Biochemist: A phenylalanine on one target helix sits surrounded by binder side chains. The protein is a polymerase nucleotidyl transferase domain-containing protein from Gammaproteobacteria, possibly just one domain of it.

The target sequence is: MDQAALAKRIGEVLREVPGVGSAFLGGSHGRDEADPYSDVDVYVVVANADDVSDVLTRVSQVLQRIAPILFSKTLPNARTINCITDDWLRFDLTVVNGFELAFLTGGKVKPLFDELGLSEPLSKAKPSPSQPTPEALLDIVNEFIRVLGLSVVVQGRNVTS

The starting minibinder is: SNRELLLLRFELAVRLGFEEMVEVVEAGRKGFESVEDALDFIEDKGYPDVPDVIERIRRVLRQ

Here is the predicted structure of the unmutated complex.
């Protein structure tokens, strides 16, 4: 199996995992800088930001559907699974939300599939000069969305009580 | 539609970048009274590459 066939198979399997909305090649493949020795770096984009842990678990359970796995390890960050196939291809699966994908990669990605519709906005992303923690990023994004008109909690509670 | 508005806000966020999102959020804590106030603030700051997204958001909100 080569890197292209592996990437294609990863996309086919991930498309069937509940909670996965999109998947993108990152790293050297996302930048069009890959060579025969490059890892296959995949970002697994959750449809709902609250589902990262559950989706990571589901993805870890389907690795053998991708390829015969010689070795796999979930990293301490609880986001990334490192994998080595029995024919010595290396691939990583990193579970993220769409905002994490945008700000970690600067939009330098290639879609395997994209049911969330992120490809076009991502083509216009710019790199962040700072690297916020995932929690800080999520907090700011949620507040930004509320500022722009999605304050469901405020609407549901009637501020004038 | 709600999906269209969600994607437009995502596009606005990724074009602004993280630091610029923080500036908008901080200004909003001081008292945007409407989404239009927030869009006016963003437009008046002169951030690059956002005017077309702002106008698309305004069109959706006018529906």
């Amino acid at each position: 199996m080569d890197q292209a066939a592996l990437a294609k198979r990863i996309g086919e399997v991930l498309r069937e995992v509940p909670g996965v909305g999109s998947a993108f090649l990152g790293g050297s493949h996302g930048r069009d800088e890959a060579d025969p020795y490059s890892d296959v770096d995949v970002y697994v984009v959750v449809a709902n930001a609250d589902d990262v842990s559950d989706v990571l678990t589901r993805v870890s359970q389907v690795l053998q559907r991708i390829a015969p796995i010689l070795f796999s390890k979930t990293l301490p960050n609880a986001r990334t699974i490192n994998c080595i196939t029995d024919d010595w291809l290396r691939f990583d699966l990193t579970v993220v939300n769409g905002f994490e994908l945008a700000f970690l990669t600067g939009g330098k990605v290639k879609p395997l599939f994209d049911e969330l519709g992120l490809s076009e906005p991502l083509s216009k992303a710019k790199p962040s000069p700072s690297q916020p923690t995932p929690e800080a990023l999520l907090d700011i994004v949620n507040e930004f969305i509320r500022v722009l008109g999605l304050s469901v909690v405020v609407q549901g509670r009637n501020v004038t009580s | 539609s709600n999906r269209e508005l969600l994607l437009l806000r995502f596009e606005l966020a990724v074009r602004l970048g993280f630091e610029e999102m923080v500036e908008v959020v901080e200004a909003g804590r001081k008292g945007f009274e409407s989404v239009e106030d927030a869009l006016d603030f963003i437009e008046d700051k002169g951030y690059p590459d956002v005017p077309d997204v702002i106008e698309r958001i305004r069109r959706v909100l006018r529906q």

Structural biologist: That is the target's Phe144. The binder has 63 residues, so every higher number we mention belongs to the target, and the rest to the binder. All structures and outcomes here are computed predictions, without experimental confirmation. Each design builds on the best so far, the reference, and is compared with it.

Biochemist: Met21 lies against Phe103, Ile140, Val141 and Phe144. Does M21I reduce binding?

Structural biologist: Yes, it reduces predicted binding, and no reliable placement emerges. Isoleucine, shorter and branched, probably fits this pocket less well than flexible methionine.

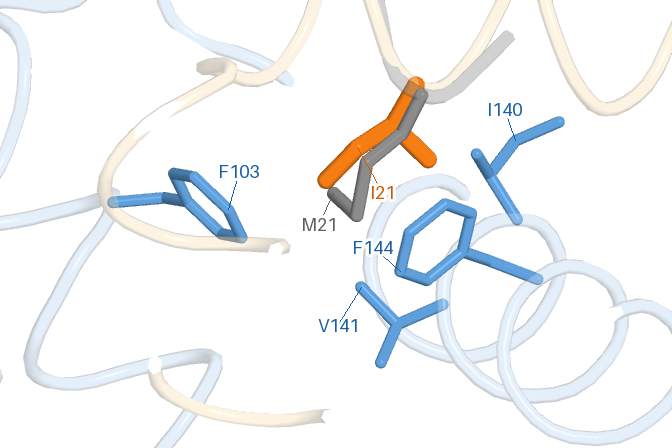
M21I beside Phe103, Ile140, Val141 and Phe144, with the old side chain gray, the new one orange and target residues blue. In every panel, a dashed line is a polar contact in that particular model; only those that persist from model to model count as bonds in the text.

Biochemist: Ala13 touches Phe99 and Phe144, and Glu20 forms a salt bridge with Lys126. How does A13L with E20R stack up against the reference?

Structural biologist: Far behind in predicted binding, with the pose uncertain. Leucine may crowd the rings, or arginine may repel Lys126.

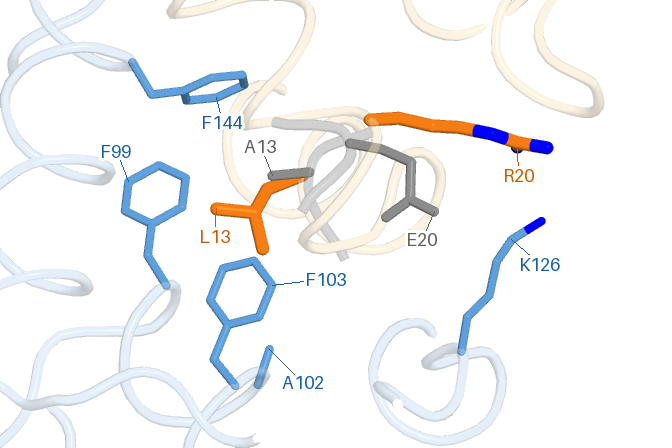
A13L and E20R with target Phe99, Lys126 and Phe144.

Biochemist: Leu7 grazes Leu116, Gly117 and Leu118, while Arg9 rests on Leu148 and Leu150. Could L7A with R9M cost some grip?

Structural biologist: Yes, the modelled grip loosens. Met9 keeps both leucines, while Ala7 makes no lasting contact. Trimming Leu7 may matter, but its effect isn't isolated.

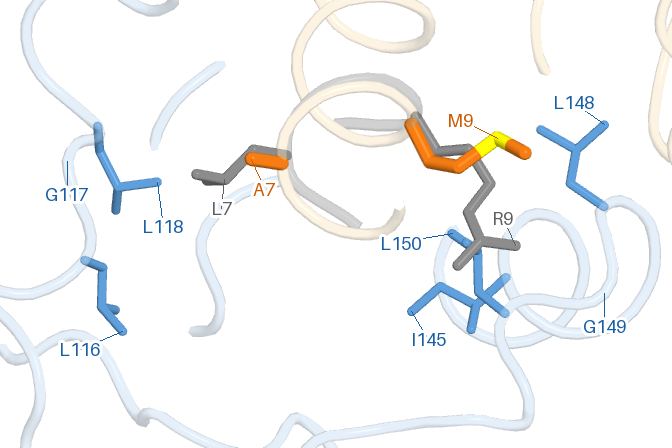
L7A and R9M with target Leu116, Leu118, Leu148 and Leu150.

Biochemist: Are E20T and M21Y, at the Lys126 salt bridge and the methionine's pocket, tolerated without loss of affinity?

Structural biologist: No, predicted affinity is lost. Thr20 drops the bridge, and Tyr21 keeps only Phe103 and Phe144. Leu12, Leu16 and Val24 all leave Phe144, suggesting disrupted packing around that ring.

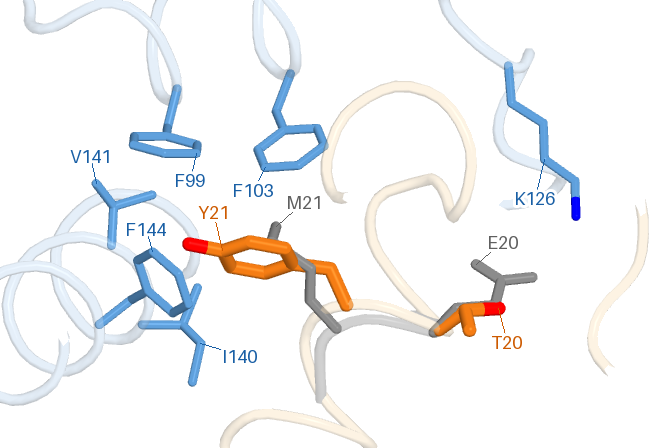
E20T and M21Y with target Phe103, Lys126 and Phe144.

Biochemist: Arg3 hydrogen-bonds to the backbone of Glu115 and Leu116. Does R3Q favour binding or disfavour it?

Structural biologist: Neither, the prediction suggests, so it isn't kept. Gln3 only brushes Leu116, which implies those bonds are dispensable.

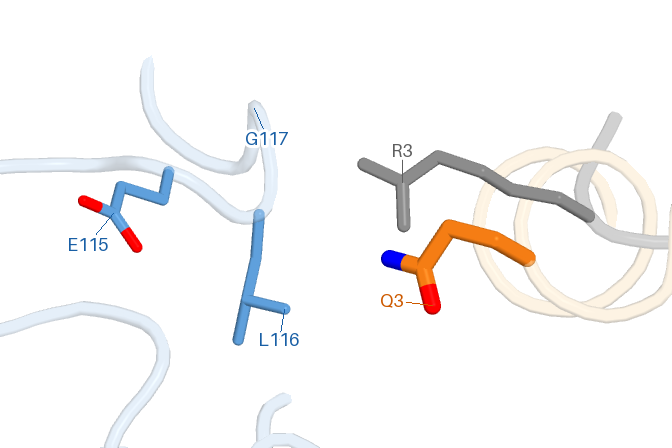
R3Q with target Glu115, Leu116 and Gly117.

Biochemist: Glu11 touches Pro121 and pairs with Lys124, near the like-charged Glu120, and Glu20 pairs with Lys126. Is E11W with E20W worth synthesizing for tighter binding?

Structural biologist: No, it is expected to bind far worse, and has no dependable pose. Trading both salt bridges for bulky rings probably suits this charged edge poorly.

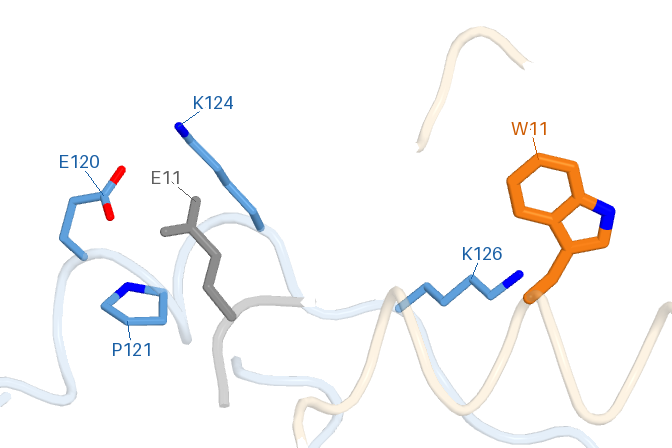
E11W laid onto the earlier design's pose, with target Glu120, Pro121, Lys124 and Lys126.

Biochemist: Leu6 has no stable target contact, and Val35 touches Leu148 and Gly149. Does L6W with V35S reduce binding?

Structural biologist: No, predicted binding increases, and this becomes the reference. Trp6 reaches Phe99 and Leu118, Ser35 retains Leu148, and Phe18 gains Phe103. The large indole plausibly covers hydrophobic surface that leucine misses, though either substitution could contribute.

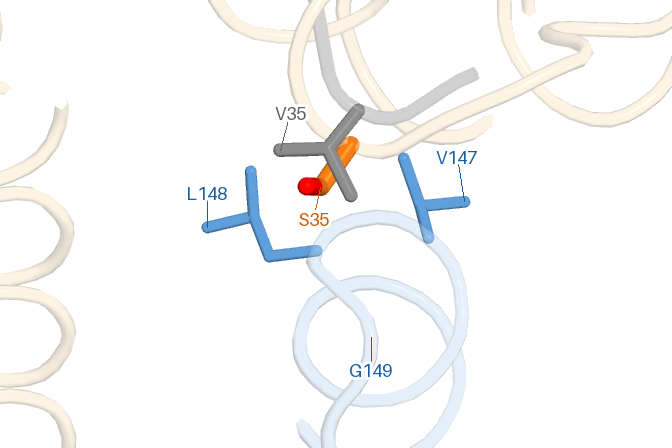
V35S with target Val147, Leu148 and Gly149.

Biochemist: How does E11A, removing the charge near Lys124 and Glu120, compare with this reference?

Structural biologist: Roughly level in predicted binding, so Glu11 stays. Alanine keeps Pro121, and losing the attraction to Lys124 may be offset by relieving repulsion from Glu120.

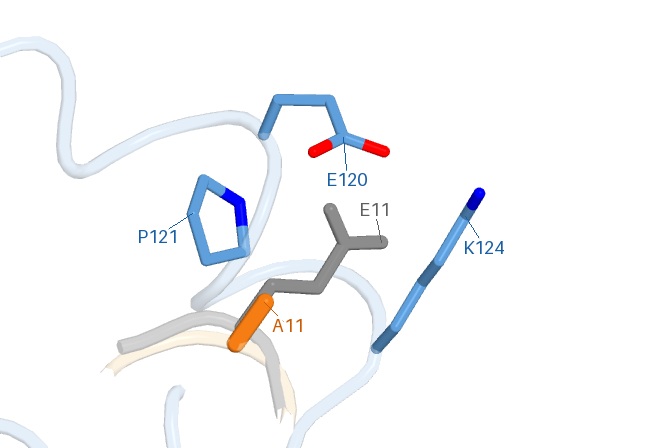
E11A with target Glu120, Pro121 and Lys124.

Biochemist: Trp6 meets Phe99 and Leu118, and Val25 meets Ile140, Glu143 and Phe144. Could W6F with V25A weaken the grip?

Structural biologist: Yes, the predicted grip loosens sharply. Phe6 only skims its partners, and Ala25 keeps just Glu143. Both smaller side chains probably leave hydrophobic surface uncovered.

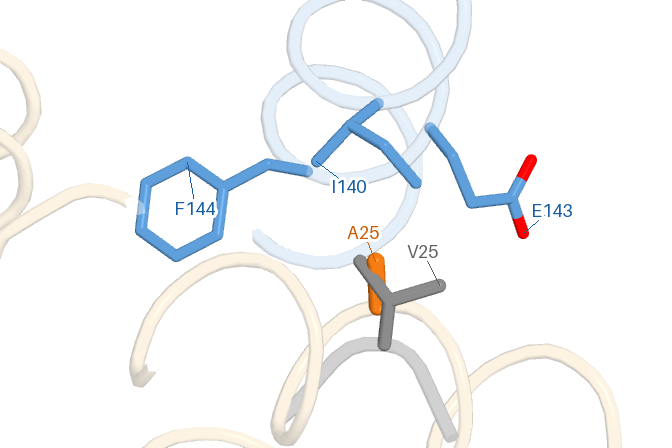
V25A with target Ile140, Glu143 and Phe144.

Biochemist: Phe41 makes no persistent contact with the target. Is F41W tolerated?

Structural biologist: Yes, with computed affinity about unchanged, and it isn't carried forward. Trp41 also stays off the target, which likely explains the indifference.

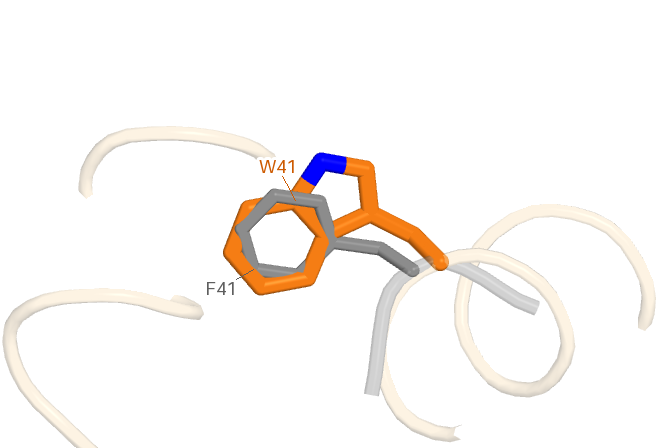
F41W, with no target residue close enough to draw.

Biochemist: Arg9 touches Leu148 and bonds to its backbone, while Ala13 sits among Phe99, Phe103 and Phe144. Does R9P with A13E favour binding or disfavour it?

Structural biologist: It strongly disfavours predicted binding. Pro9 meets Phe99 and Leu150, and Glu13 lies among the same rings as alanine. Proline may distort the first helix, and burying a carboxylate is probably costly.

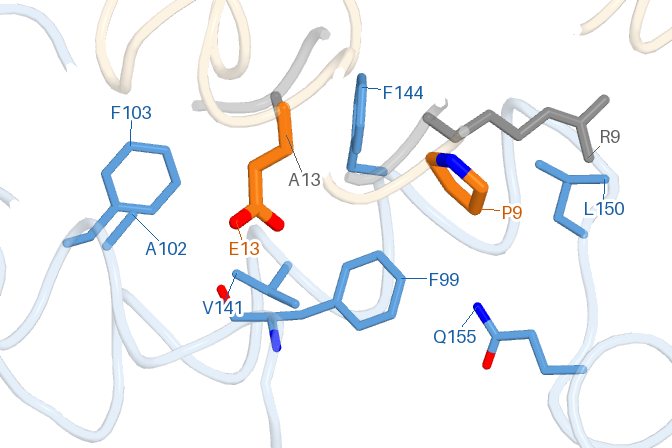
R9P and A13E with target Phe99, Phe103, Phe144 and Leu150.

Biochemist: Phe32, in a binder loop, leans on Val147, and Leu39 grazes Leu148. Is F32Q with L39S worth making for tighter binding?

Structural biologist: No, it is predicted to bind far worse. Gln32 only brushes Leu150, Ser39 has no regular partner, and the binder shifts on the target. These hydrophobic side chains may help seat the binder or support its fold.

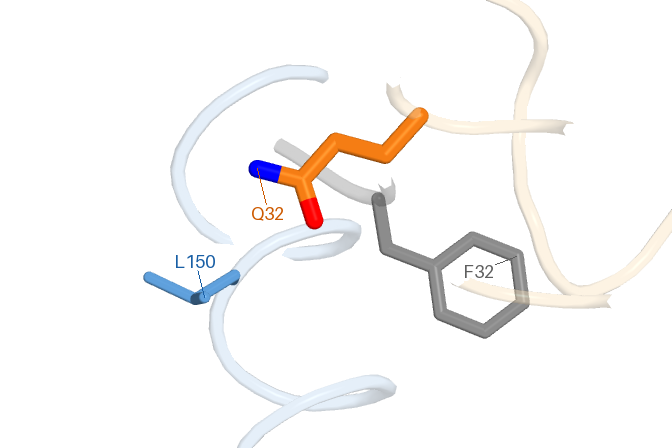
F32Q with target Leu150, the old binder laid onto the new pose.

Biochemist: Phe18 nestles among Phe103, Pro132, Leu137 and Ile140, and Ser35 touches Leu148. Does F18V with S35F reduce binding?

Structural biologist: Yes, predicted binding falls steeply, leaving no trustworthy pose. Valine may underfill the pocket, while phenylalanine may crowd position 35.

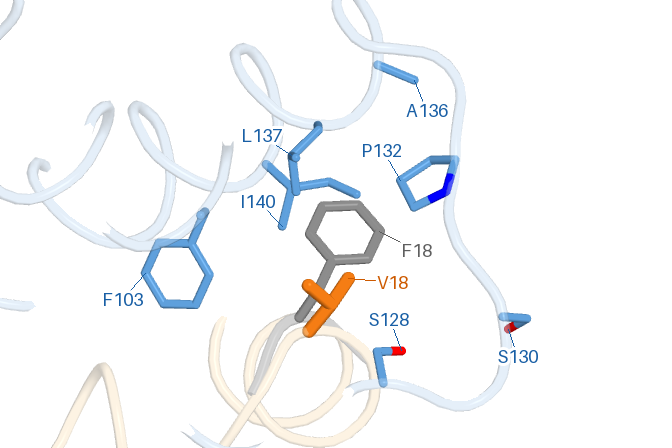
F18V with target Phe103, Pro132, Leu137 and Ile140.

Biochemist: Arg3 bonds to the Glu115 backbone, and Leu7 skims Leu116 through Leu118. Where does R3Q with L7Y stand against the reference?

Structural biologist: Behind it in modelled binding. Gln3 loses contact, while Tyr7 bonds to the Gly117 backbone and takes over Pro121 from Glu11. R3Q alone is neutral in the starting design, so suspicion falls on tyrosine, though its contacts don't explain the loss.

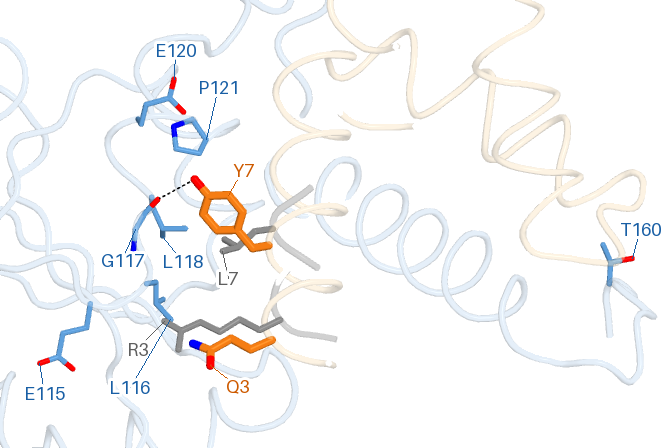
R3Q and L7Y with target Glu115, Gly117 and Pro121.

Biochemist: Arg3 and Arg9 bond to the backbone at Glu115 and Leu148, respectively. Could R3M with R9Q cost some grip?

Structural biologist: No, the predicted grip stays about as before, and the reference stands. Met3 makes no firm contact, Gln9 touches Leu150, and Arg29 gains a salt bridge with Glu143. The old bonds seem either minor or compensated.

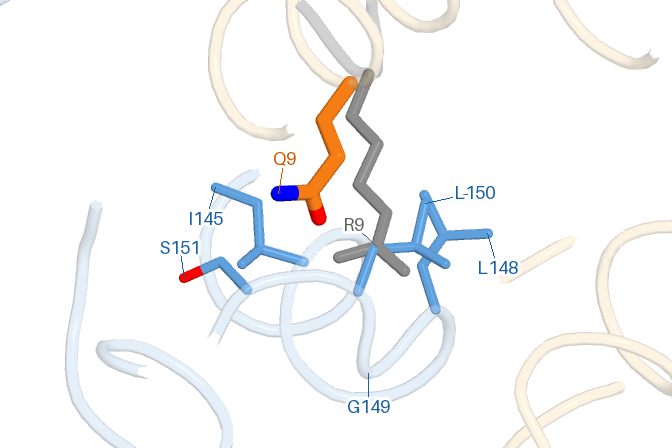
R9Q with target Ile145, Leu148 and Leu150.

Biochemist: Ser35 touches Leu148, as Leu39 does faintly. Is S35L with L39V tolerated without loss of affinity?

Structural biologist: No, much predicted affinity is lost. Leu35 still meets Leu148, and Val39 loses it. Those modest changes don't explain such a drop, though the binder's third helix may be disturbed.

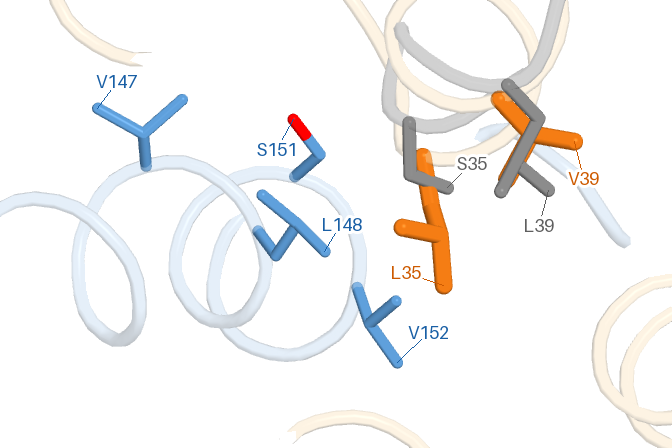
S35L and L39V with target Val147, Leu148 and Val152.

Biochemist: Arg9 lies on Leu148, and Val22 on Ile140. Does R9Y with V22E favour binding or disfavour it?

Structural biologist: Neither, by the prediction, so the reference is unchanged. Tyr9 covers Leu148 and Leu150, and Glu22 still touches Ile140, perhaps with its charge facing solvent.

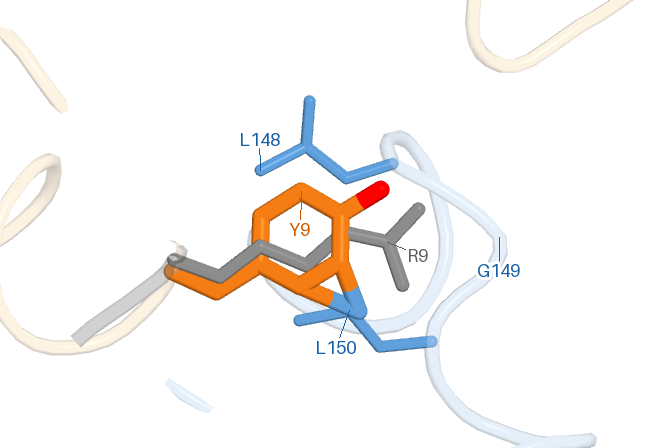
R9Y with target Leu148, Gly149 and Leu150.

Biochemist: R9V replaces the arginine that touches Leu148 and bonds to its backbone. Is it worth synthesizing for tighter binding?

Structural biologist: Yes, likely worth it: predicted binding is far better, making this the reference. Val9 settles against Ile145. Nearby, the Asn2 backbone bonds to Thr160, Arg3 meets Ser161 and Leu5 meets Val154, although Ala13 loses Phe144 and Met21 loses Ile140. A compact hydrophobic side chain may let the target's C-terminal stretch close against the first helix.

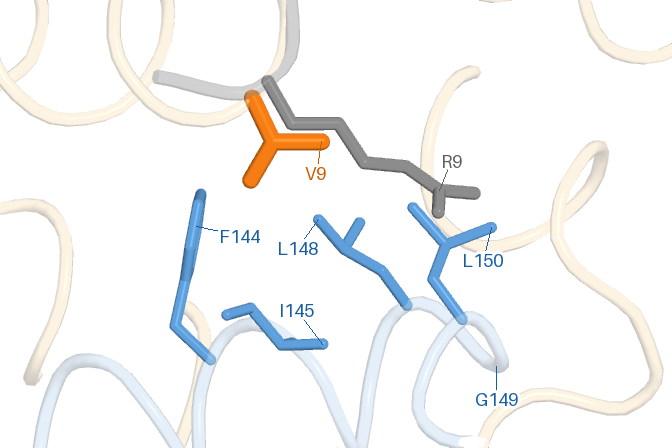
R9V with target Phe144, Ile145, Leu148 and Leu150.

Biochemist: Which design is best overall?

Structural biologist: The one carrying L6W, R9V and V35S, which has a confidently modelled interface and far better predicted binding than the start.

Its sequence is: SNRELWLLVFELAVRLGFEEMVEVVEAGRKGFESSEDALDFIEDKGYPDVPDVIERIRRVLRQ

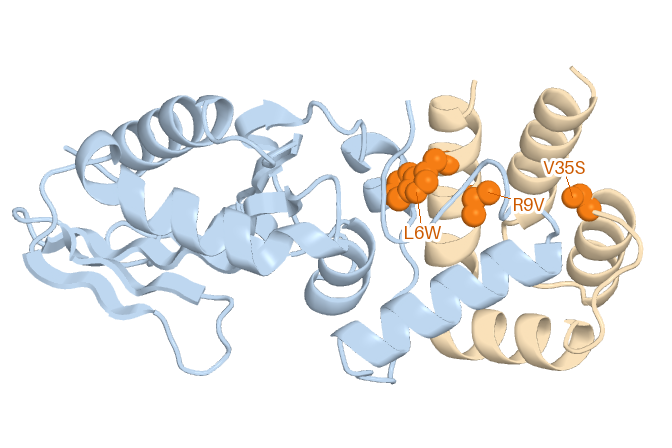
The final complex, target pale blue and binder pale orange, with the side chains changed by L6W, R9V and V35S as orange spheres.

Biochemist: So what does this target want from a binder?

Structural biologist: The predictions favour a closely fitted hydrophobic face on the first two helices. The clearest evidence supports compact valine at 9, against Ile145, and flexible methionine at 21, between Phe103 and Phe144. Tryptophan at 6 also looks favoured: in the final design it covers Phe99 and Leu118 and bonds to the backbone of Gln155 and Asn158. Phe10 is embedded beside it, though never varied.

Paired substitutions suggest keeping small Ala13, aromatic Phe18 and Phe32, aliphatic Val25 and Leu39, a small residue at 35, and acidic Glu20 opposite Lys126. Positions 3, 11, 22 and 41 appear more forgiving. The predictions argue against bulk or charge at 13, proline in the first helix, and shrinking the side chains that cover the target's phenylalanines.